Side-chain replacements in a minibinder against a Comamonadaceae BLUF domain-containing protein

Target, the BLUF domain-containing protein: MLVRLIYASKVAPNFGPMDMRDILQKSRHNNIESGITGLLVMSDGYFFQALEGDRMAVHTTYAKIMRDARHSRSVVLSASEIEKRHFTDWSMGYVLSTEKNRPLFMSYSADKYFEPLSMRAQAAESLLVEIGQHARQIGGTESLT

Starting 77-residue minibinder: SEFQVILEEKDPNIFFDDLLILAQYDPNLFKRIAKKAGLEADDLIIEIYKKFRTATKEELKEYQDKYQKIAKEVEKE

In silico complex, binder last:
Amino acid sequence: MLVRLIYASKVAPNFGPMDMRDILQKSRHNNIESGITGLLVMSDGYFFQALEGDRMAVHTTYAKIMRDARHSRSVVLSASEIEKRHFTDWSMGYVLSTEKNRPLFMSYSADKYFEPLSMRAQAAESLLVEIGQHARQIGGTESLT
Amino acid sequence: SEFQVILEEKDPNIFFDDLLILAQYDPNLFKRIAKKAGLEADDLIIEIYKKFRTATKEELKEYQDKYQKIAKEVEKE
């Protein structure tokens, strides 16, 4: 059974670039072995992530994520059965907030910073799909201008 | 330091993740790397996403070699 799980969490104090490097390496290894695809965003001191795959594989992976001390206050924003993967191109895509995509992040915020822990399920899903589509289009769109 | 990790990385996929991490944690240094490549910082981020999606393994290695040379130059001055 194919599912998508979306969660957000608060990045731990003193989280640094070597921690991010370690997370990306381990996530890609786990996701390739487990048949998981997804997208990881880090913005304004929060993680915001989608995981797609078999229900048990996604559950097991999220349990490992919850136990990682490098973040806290992890909240499942959405967990749903899906007909089709959206993030098929990535075992773990890593997307930054940039000046060009910042307005997309901020279109979901009433404040001057992005805070995903309170996002509704539908909004969280729409934003991650749009971020993934934007990253896909960036690969082609910038070369057209 | 984190910059030495970038300069010594052998795997192109890890190297380009390291550049994205650099863009997040030391945006001024990342901007200088982009400028040496003739790009704005956001455009280098776009190039990194594009390289991951469209390049062969051999092309990724060539891009890695290019940006490691640029990073060495920026580190010196």
């Amino acid at each position: 059974m194919l599912v998508r799980l979306i969660y957000a969490s608060k990045v731990a104090p003193n989280f640094g670039p070597m921690d991010m490097r370690d997370i990306l390496q381990k996530s890609r290894h786990n996701n390739i072995e487990s048949g998981i695809t997804g997208l990881l965003v880090m913005s304004d001191g929060y993680f915001f992530q989608a995981l797609e795959g078999d229900r048990m594989a996604v559950h097991t992976t999220y349990a490992k994520i919850m136990r990682d001390a490098r973040h806290s206050r992890s909240v499942v924003l959405s967990a749903s059965e899906i007909e089709k993967r959206h993030f098929t191109d990535w075992s773990m895509g890593y997307v930054l907030s940039t000046e060009k995509n910042r307005p997309l992040f901020m279109s979901y915020s009433a404040d001057k910073y992005f805070e995903p822990l309170s996002m509704r399920a539908q909004a969280a899903e729409s934003l991650l799909v749009e971020i993934g589509q934007h990253a896909r289009q960036i690969g082609g769109t910038e070369s057209l201008t | 330091s984190e910059f030495q990790v970038i300069l010594e990385e052998k795997d192109p996929n890890i190297f380009f993740d390291d550049l994205l991490i650099l863009a997040q944690y030391d945006p001024n240094l990342f901007k200088r790397i982009a400028k040496k490549a003739g790009l704005e910082a956001d455009d280098l981020i776009i190039e990194i996403y594009k390289k991951f999606r469209t390049a062969t393994k051999e092309e990724l290695k060539e891009y890695q070699d290019k940006y490691q040379k640029i990073a060495k130059e920026v580190e010196k001055e």

The site included target F15 to R28, a mostly helical stretch with basic residues R21 and R28, and a hydrophobic strand surface at M42, Y94, V95 and L96. Binder helix 2 spanned both, helix 1 lay beside target P17 and M18, and helix 4 reached from the strands toward target R136. All structures and binding effects were predicted by a model, so experiments might show something different. Each trial was compared with the parent sequence, the best design up to that point.

Trial 1 made A23→L/I45→L. Binder A23 in helix 2 grazed target L96, while I45 in helix 4 rested on target L96 and T98. Predicted binding was weaker. The complex could not be modelled reliably, leaving the cause open.

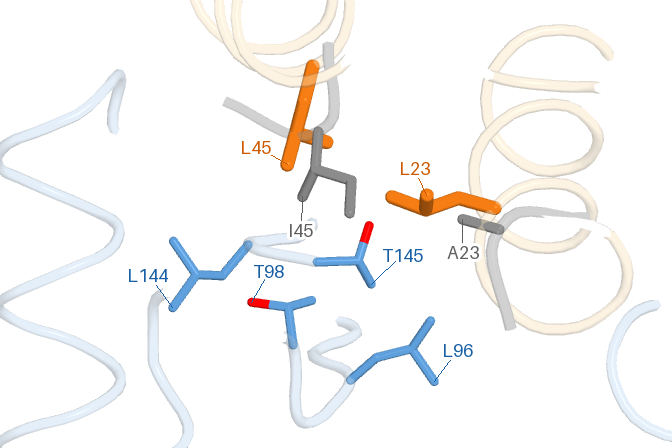
A23→L/I45→L near target L96 and T98, with old side chains in gray, new ones in orange and target residues in blue. Here and below, any dashes link polar atoms that lie close in one sampled model; the text follows the consensus of the predictions, so the two can differ.

Trial 2 combined Q24→E/R53→W. Binder Q24 in helix 2 touched target M42 and L96 and hydrogen-bonded to Y94; binder R53 in helix 4 formed a salt bridge with target D89 and lay against R136. The pair gave much weaker predicted binding and no dependable structure. Burying a carboxylate or losing the salt bridge could each have been costly.

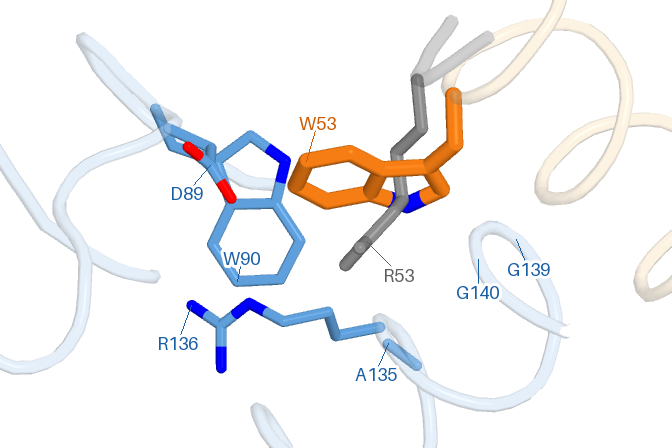
R53→W with target D89, W90 and R136.

Trial 3 made Y25→F in helix 2, where the tyrosine lay on target F15, G16 and P17. Predicted binding became much stronger, and the replacement was kept. Phenylalanine also reached target M20 and M42, and binder Q24 gained a hydrogen bond to the target M42 backbone, although binder D43 lost its salt bridge with target K100. Removing the hydroxyl probably let the ring settle into a nonpolar pocket.

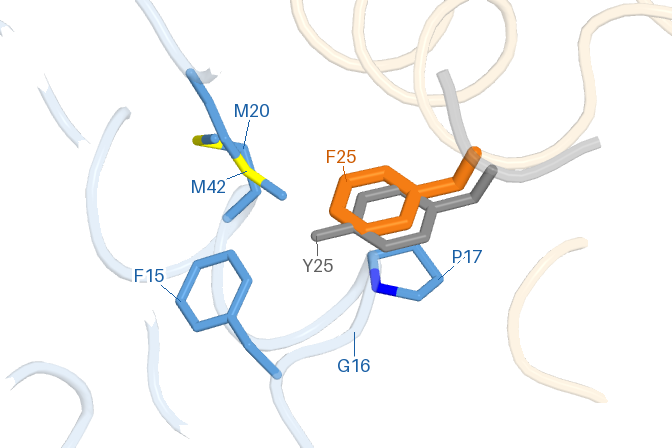
Y25→F among target F15, G16, P17, M20 and M42.

In trial 4, F52→R changed a helix 4 residue that had no consistent contact with the target. The variant had stronger predicted binding and became the parent sequence. The arginine sat near target R28, a like charge, which did not explain the gain. The benefit may have been indirect, as binder Q24 now packed against target M42, and binder D42 met target T98 and the E99 backbone.

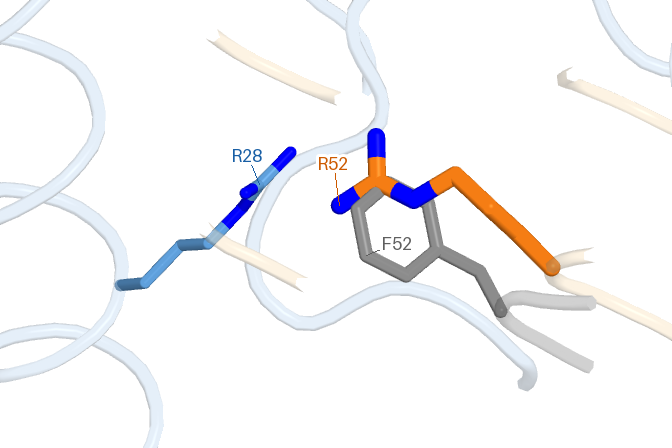
F52→R beside target R28.

Trial 5 introduced E2→Q/V5→M in helix 1. Binder E2 had touched target P17 and M18, and V5 had touched target M18 and R21. Predicted binding was essentially unchanged, so the parent sequence stayed. Glutamine retained only target P17, and methionine met the same partners as valine, suggesting that its length added little.

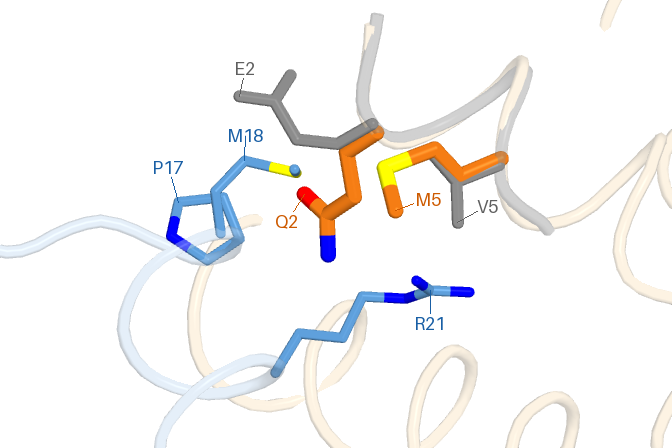
E2→Q/V5→M with target P17, M18 and R21.

Trial 6 made I21→F in helix 2, where isoleucine nestled among target P17, M20, R21, L24 and Y94. Binding was predicted to be far weaker. No reliable placement of the binder emerged, possibly because the ring was too large for this enclosed space.

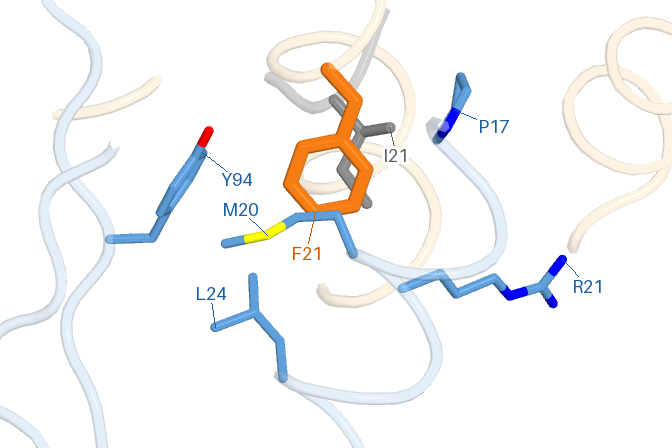
I21→F among target P17, M20, R21, L24 and Y94.

Trial 7 paired E2→M/A23→M, changing the glutamate on target P17 and M18 and the alanine at the edge of target L96. Predicted binding strengthened, and both replacements were carried forward. Binder M2 touched target P17 and R21, and M23 packed against target L96, while binder D42 lost its contacts with target T98 and E99. Added hydrophobic packing was a plausible cause, but neither replacement was tested alone.

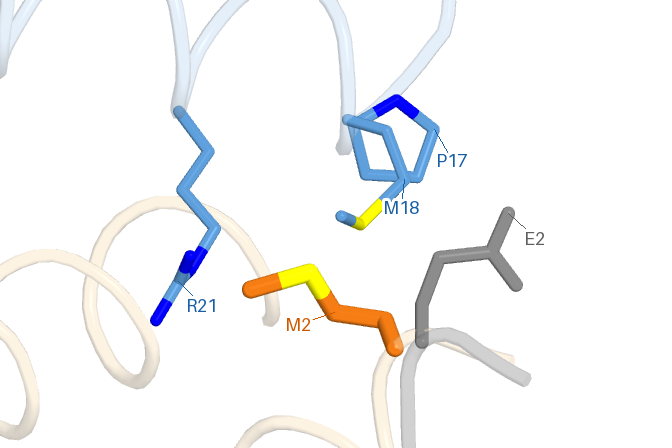
E2→M with target P17, M18 and R21.

In trial 8, D18→G removed a helix 2 side chain that lay against target R21 and formed a salt bridge with it. The result was weaker predicted binding. Glycine made no lasting target contact, so the lost charge pair probably mattered, perhaps along with glycine's tendency to destabilize helices.

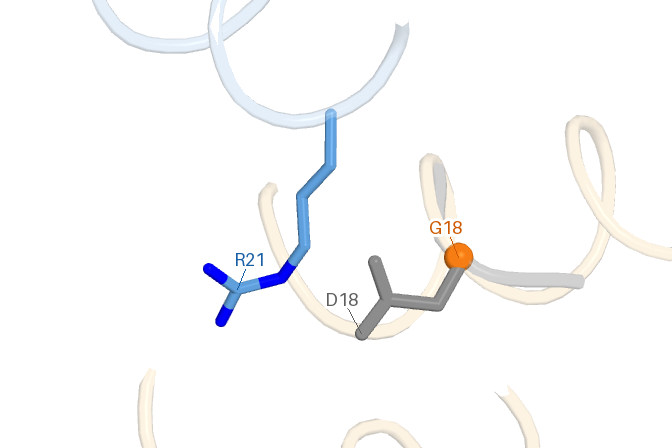
D18→G opposite target R21.

Trial 9 made M2→I/I46→F. Binder M2 had contacted target P17 and R21, and I46 in helix 4 had contacted target I138. Predicted binding was stronger, and both entered the parent sequence. Binder I2 touched only target P17, whereas F46 spread across target H134, A135 and Q137; binder K50 lost contact with target G139. The ring's broader surface may have helped, though this trial did not separate the replacements.

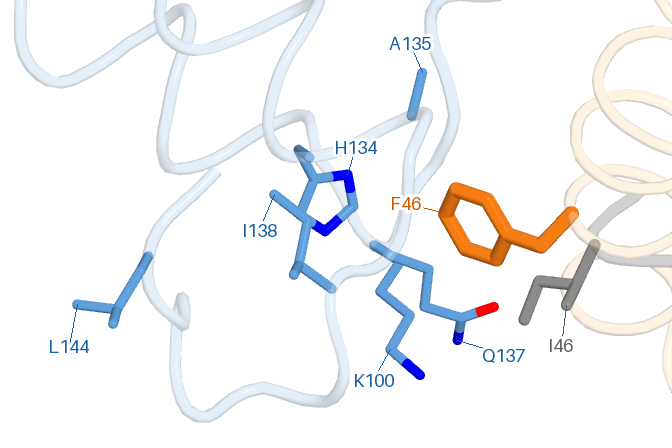
I46→F with target H134, A135, Q137 and I138.

Trial 10, I21→V, shortened the side chain surrounded by target P17, M20, R21, L24 and Y94. Predicted binding held about level, and isoleucine was retained. Valine kept target P17, M20 and Y94 but lost R21 and L24, while binder I2 picked up target M18 and R21. A slightly smaller branched residue apparently preserved enough packing.

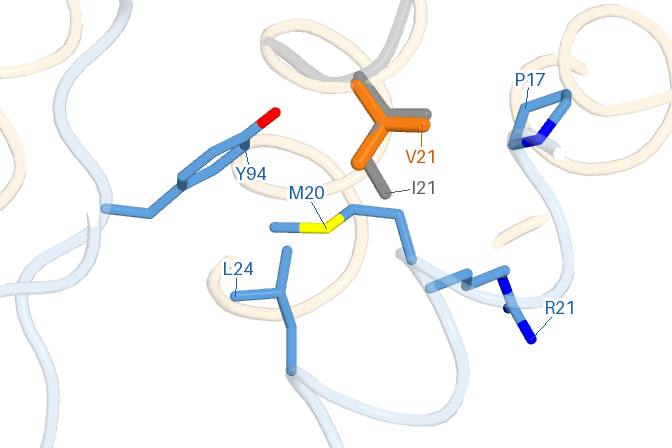
I21→V among target P17, M20, R21, L24 and Y94.

Trial 11 made D18→N at the aspartate paired with target R21. Predicted binding weakened. Asparagine still lay against the arginine but formed no salt bridge. Because the two side chains are nearly the same size, the comparison pointed to charge as the useful property.

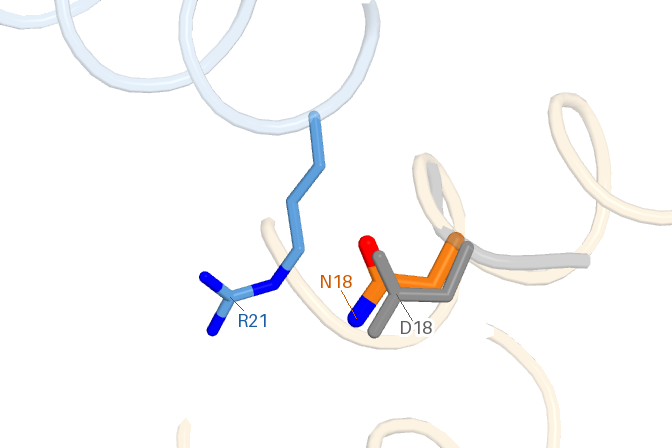
D18→N opposite target R21.

In trial 12, I2→L altered the branching of a residue resting on target P17. There was no appreciable change in predicted binding, and the parent sequence stood. Leucine touched target M18 as well as P17, suggesting that this position was not particular about aliphatic shape.

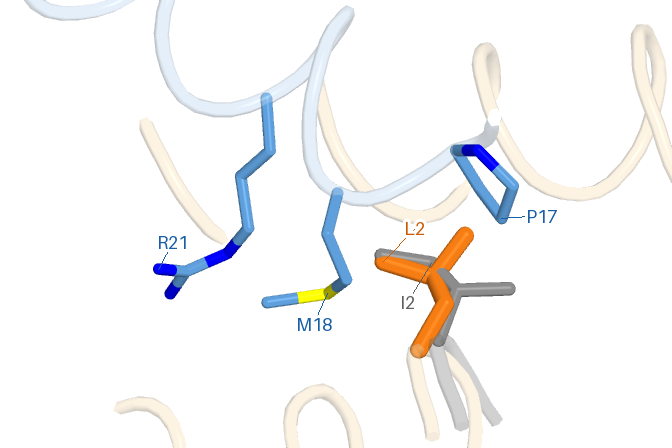
I2→L with target P17, M18 and R21.

Trial 13 restored starting residues with F25→Y/F46→I. Binder F25 had touched target F15, G16, P17 and M42, and F46 had covered target H134, A135 and Q137. Much weaker predicted binding followed. Tyrosine lost target F15, isoleucine returned to target I138, and binder I21 lost target Y94. This agreed with the hydroxyl penalty inferred in trial 3, although the share due to binder position 46 remained unknown.

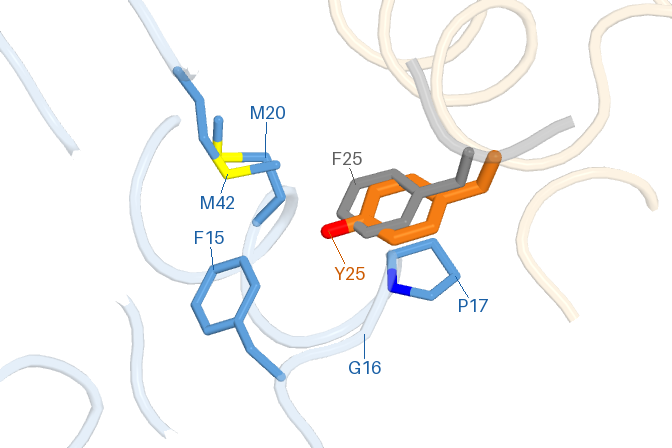
F25→Y among target F15, G16, P17, M20 and M42.

Trial 14 made F25→T alone, replacing the ring on target F15, G16, P17 and M42. Predicted binding was far weaker. Threonine reached only target P17, and binder I21 and Q24 lost packing with target Y94 and M42, respectively. A small polar residue probably left the pocket underfilled and loosened its neighbours, which new contacts elsewhere did not offset.

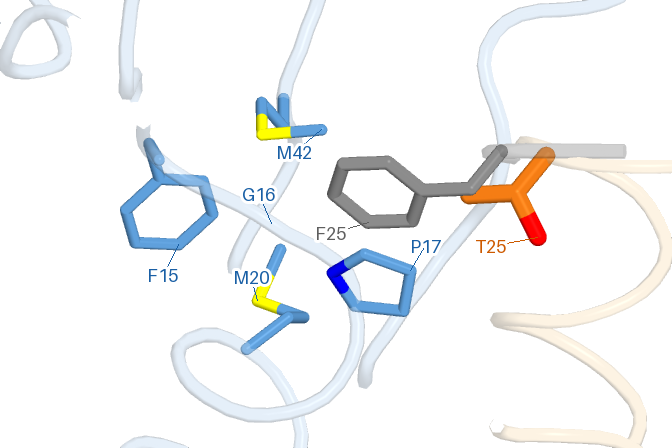
F25→T among target F15, G16, P17, M20 and M42.

Trial 15 introduced Q24→I. The glutamine had packed against target M42 and L96 and hydrogen-bonded to Y94 and the M42 backbone. This replacement greatly weakened predicted binding. Isoleucine touched target M20, M42 and V95 but could not supply those hydrogen bonds, and binder I21 and F25 lost target Y94 and M42, respectively. The amide seemed to position helix 2 in a way that nonpolar packing could not.

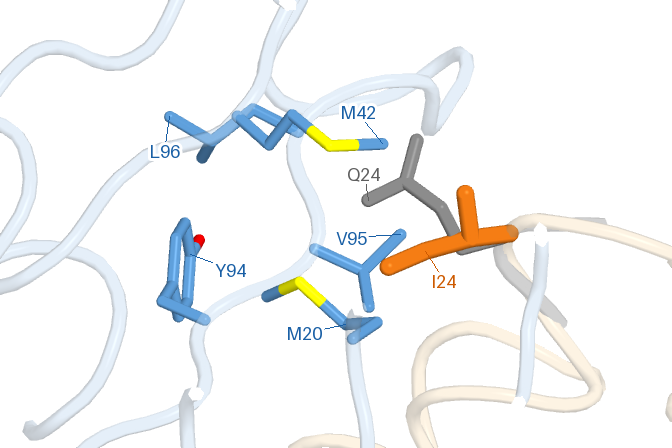
Q24→I with target M20, M42, Y94, V95 and L96.

In trial 16, D18→Q put a longer, neutral side chain in place of the salt-bridge partner of target R21. Binding was predicted to be weaker. Glutamine both touched and hydrogen-bonded to the arginine. Together with glycine and asparagine, it suggested that neutral contacts could not substitute for the negative charge.

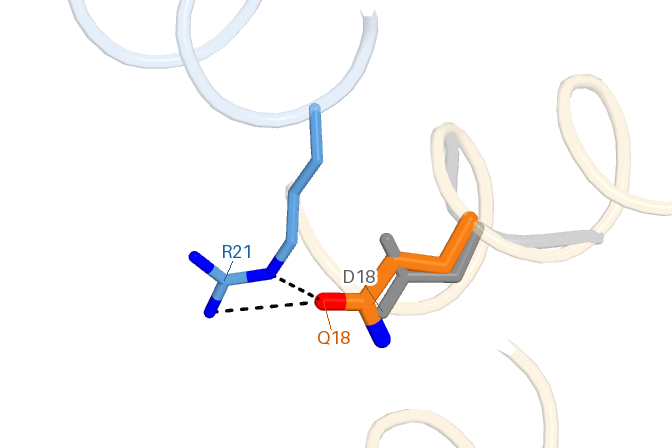
D18→Q opposite target R21.

Trial 17 combined I21→Y/R53→F. Binder I21 had sat among target P17, M20, R21, L24 and Y94, while R53 had touched target D89 and hydrogen-bonded to the R136 backbone. Predicted binding became far weaker, with no trustworthy model of the complex. Crowding at binder position 21 would fit trial 6, but losing the arginine's polar contacts could also have contributed.

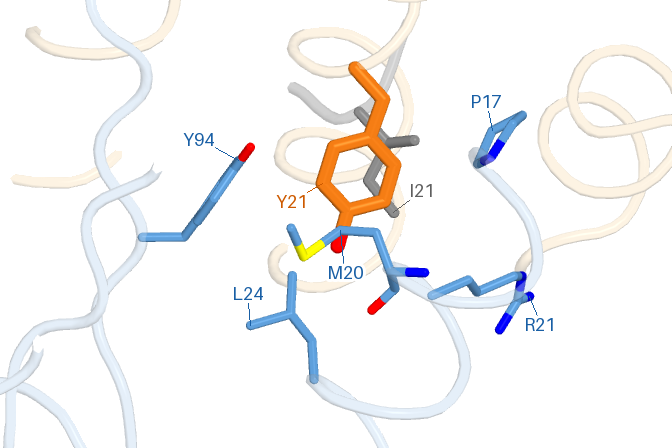
I21→Y among target P17, M20, R21, L24 and Y94.

Trial 18 made Y49→L in helix 4, where tyrosine lay on target V95 and A135 and hydrogen-bonded to the L96 backbone. The variant showed weaker predicted binding. Leucine touched only target I138, and binder F46 lost target A135. Leucine probably lacked both the reach and the hydroxyl needed to engage the strand.

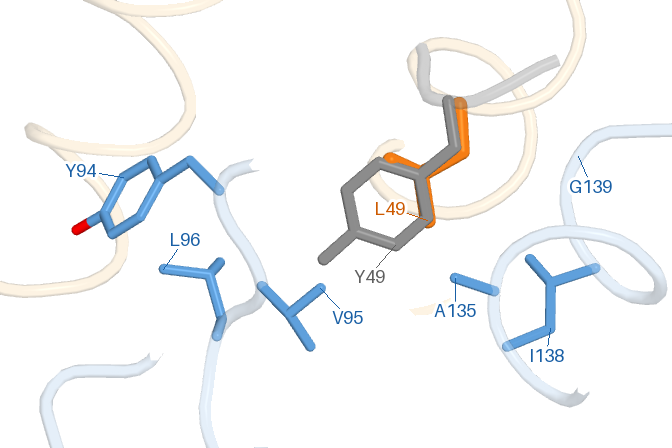
Y49→L with target V95, L96, A135 and I138.

The best design was the one from trial 9, which carried E2→I/A23→M/Y25→F/I46→F/F52→R relative to the start. Its predicted binding was much stronger than that of the starting design, and its interface was modelled with confidence.

Final sequence: SIFQVILEEKDPNIFFDDLLILMQFDPNLFKRIAKKAGLEADDLIFEIYKKRRTATKEELKEYQDKYQKIAKEVEKE

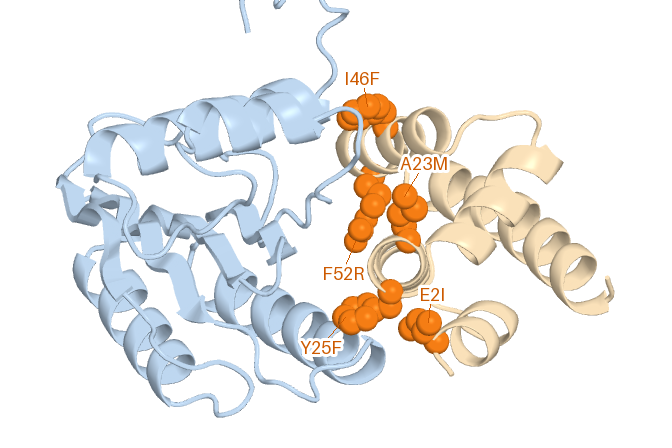
The final complex, with the target in pale blue, the binder in pale orange and side chains that differ from the start as orange spheres.

Overall, the predictions favored an interface centred on binder helix 2. This meant phenylalanine at position 25 against target F15, P17 and M42, glutamine at 24 bonding to target Y94 and the M42 backbone, isoleucine or valine at 21, and aspartate at 18 opposite target R21. On helix 4 they favored tyrosine at 49, reaching the target L96 backbone, and arginine over phenylalanine at 52, for unclear reasons. Binder M23 and F46 added hydrophobic contact but were supported only in paired replacements, and position 2 accepted isoleucine or leucine.

The predictions disfavored aromatic bulk at binder position 21, tyrosine or threonine at 25, isoleucine at 24, neutral residues at 18 and leucine at 49. Glutamate at 24, aromatic residues at 53 and leucines at 23 and 45 appeared only in pairs with weaker predicted binding, so their individual costs remained uncertain.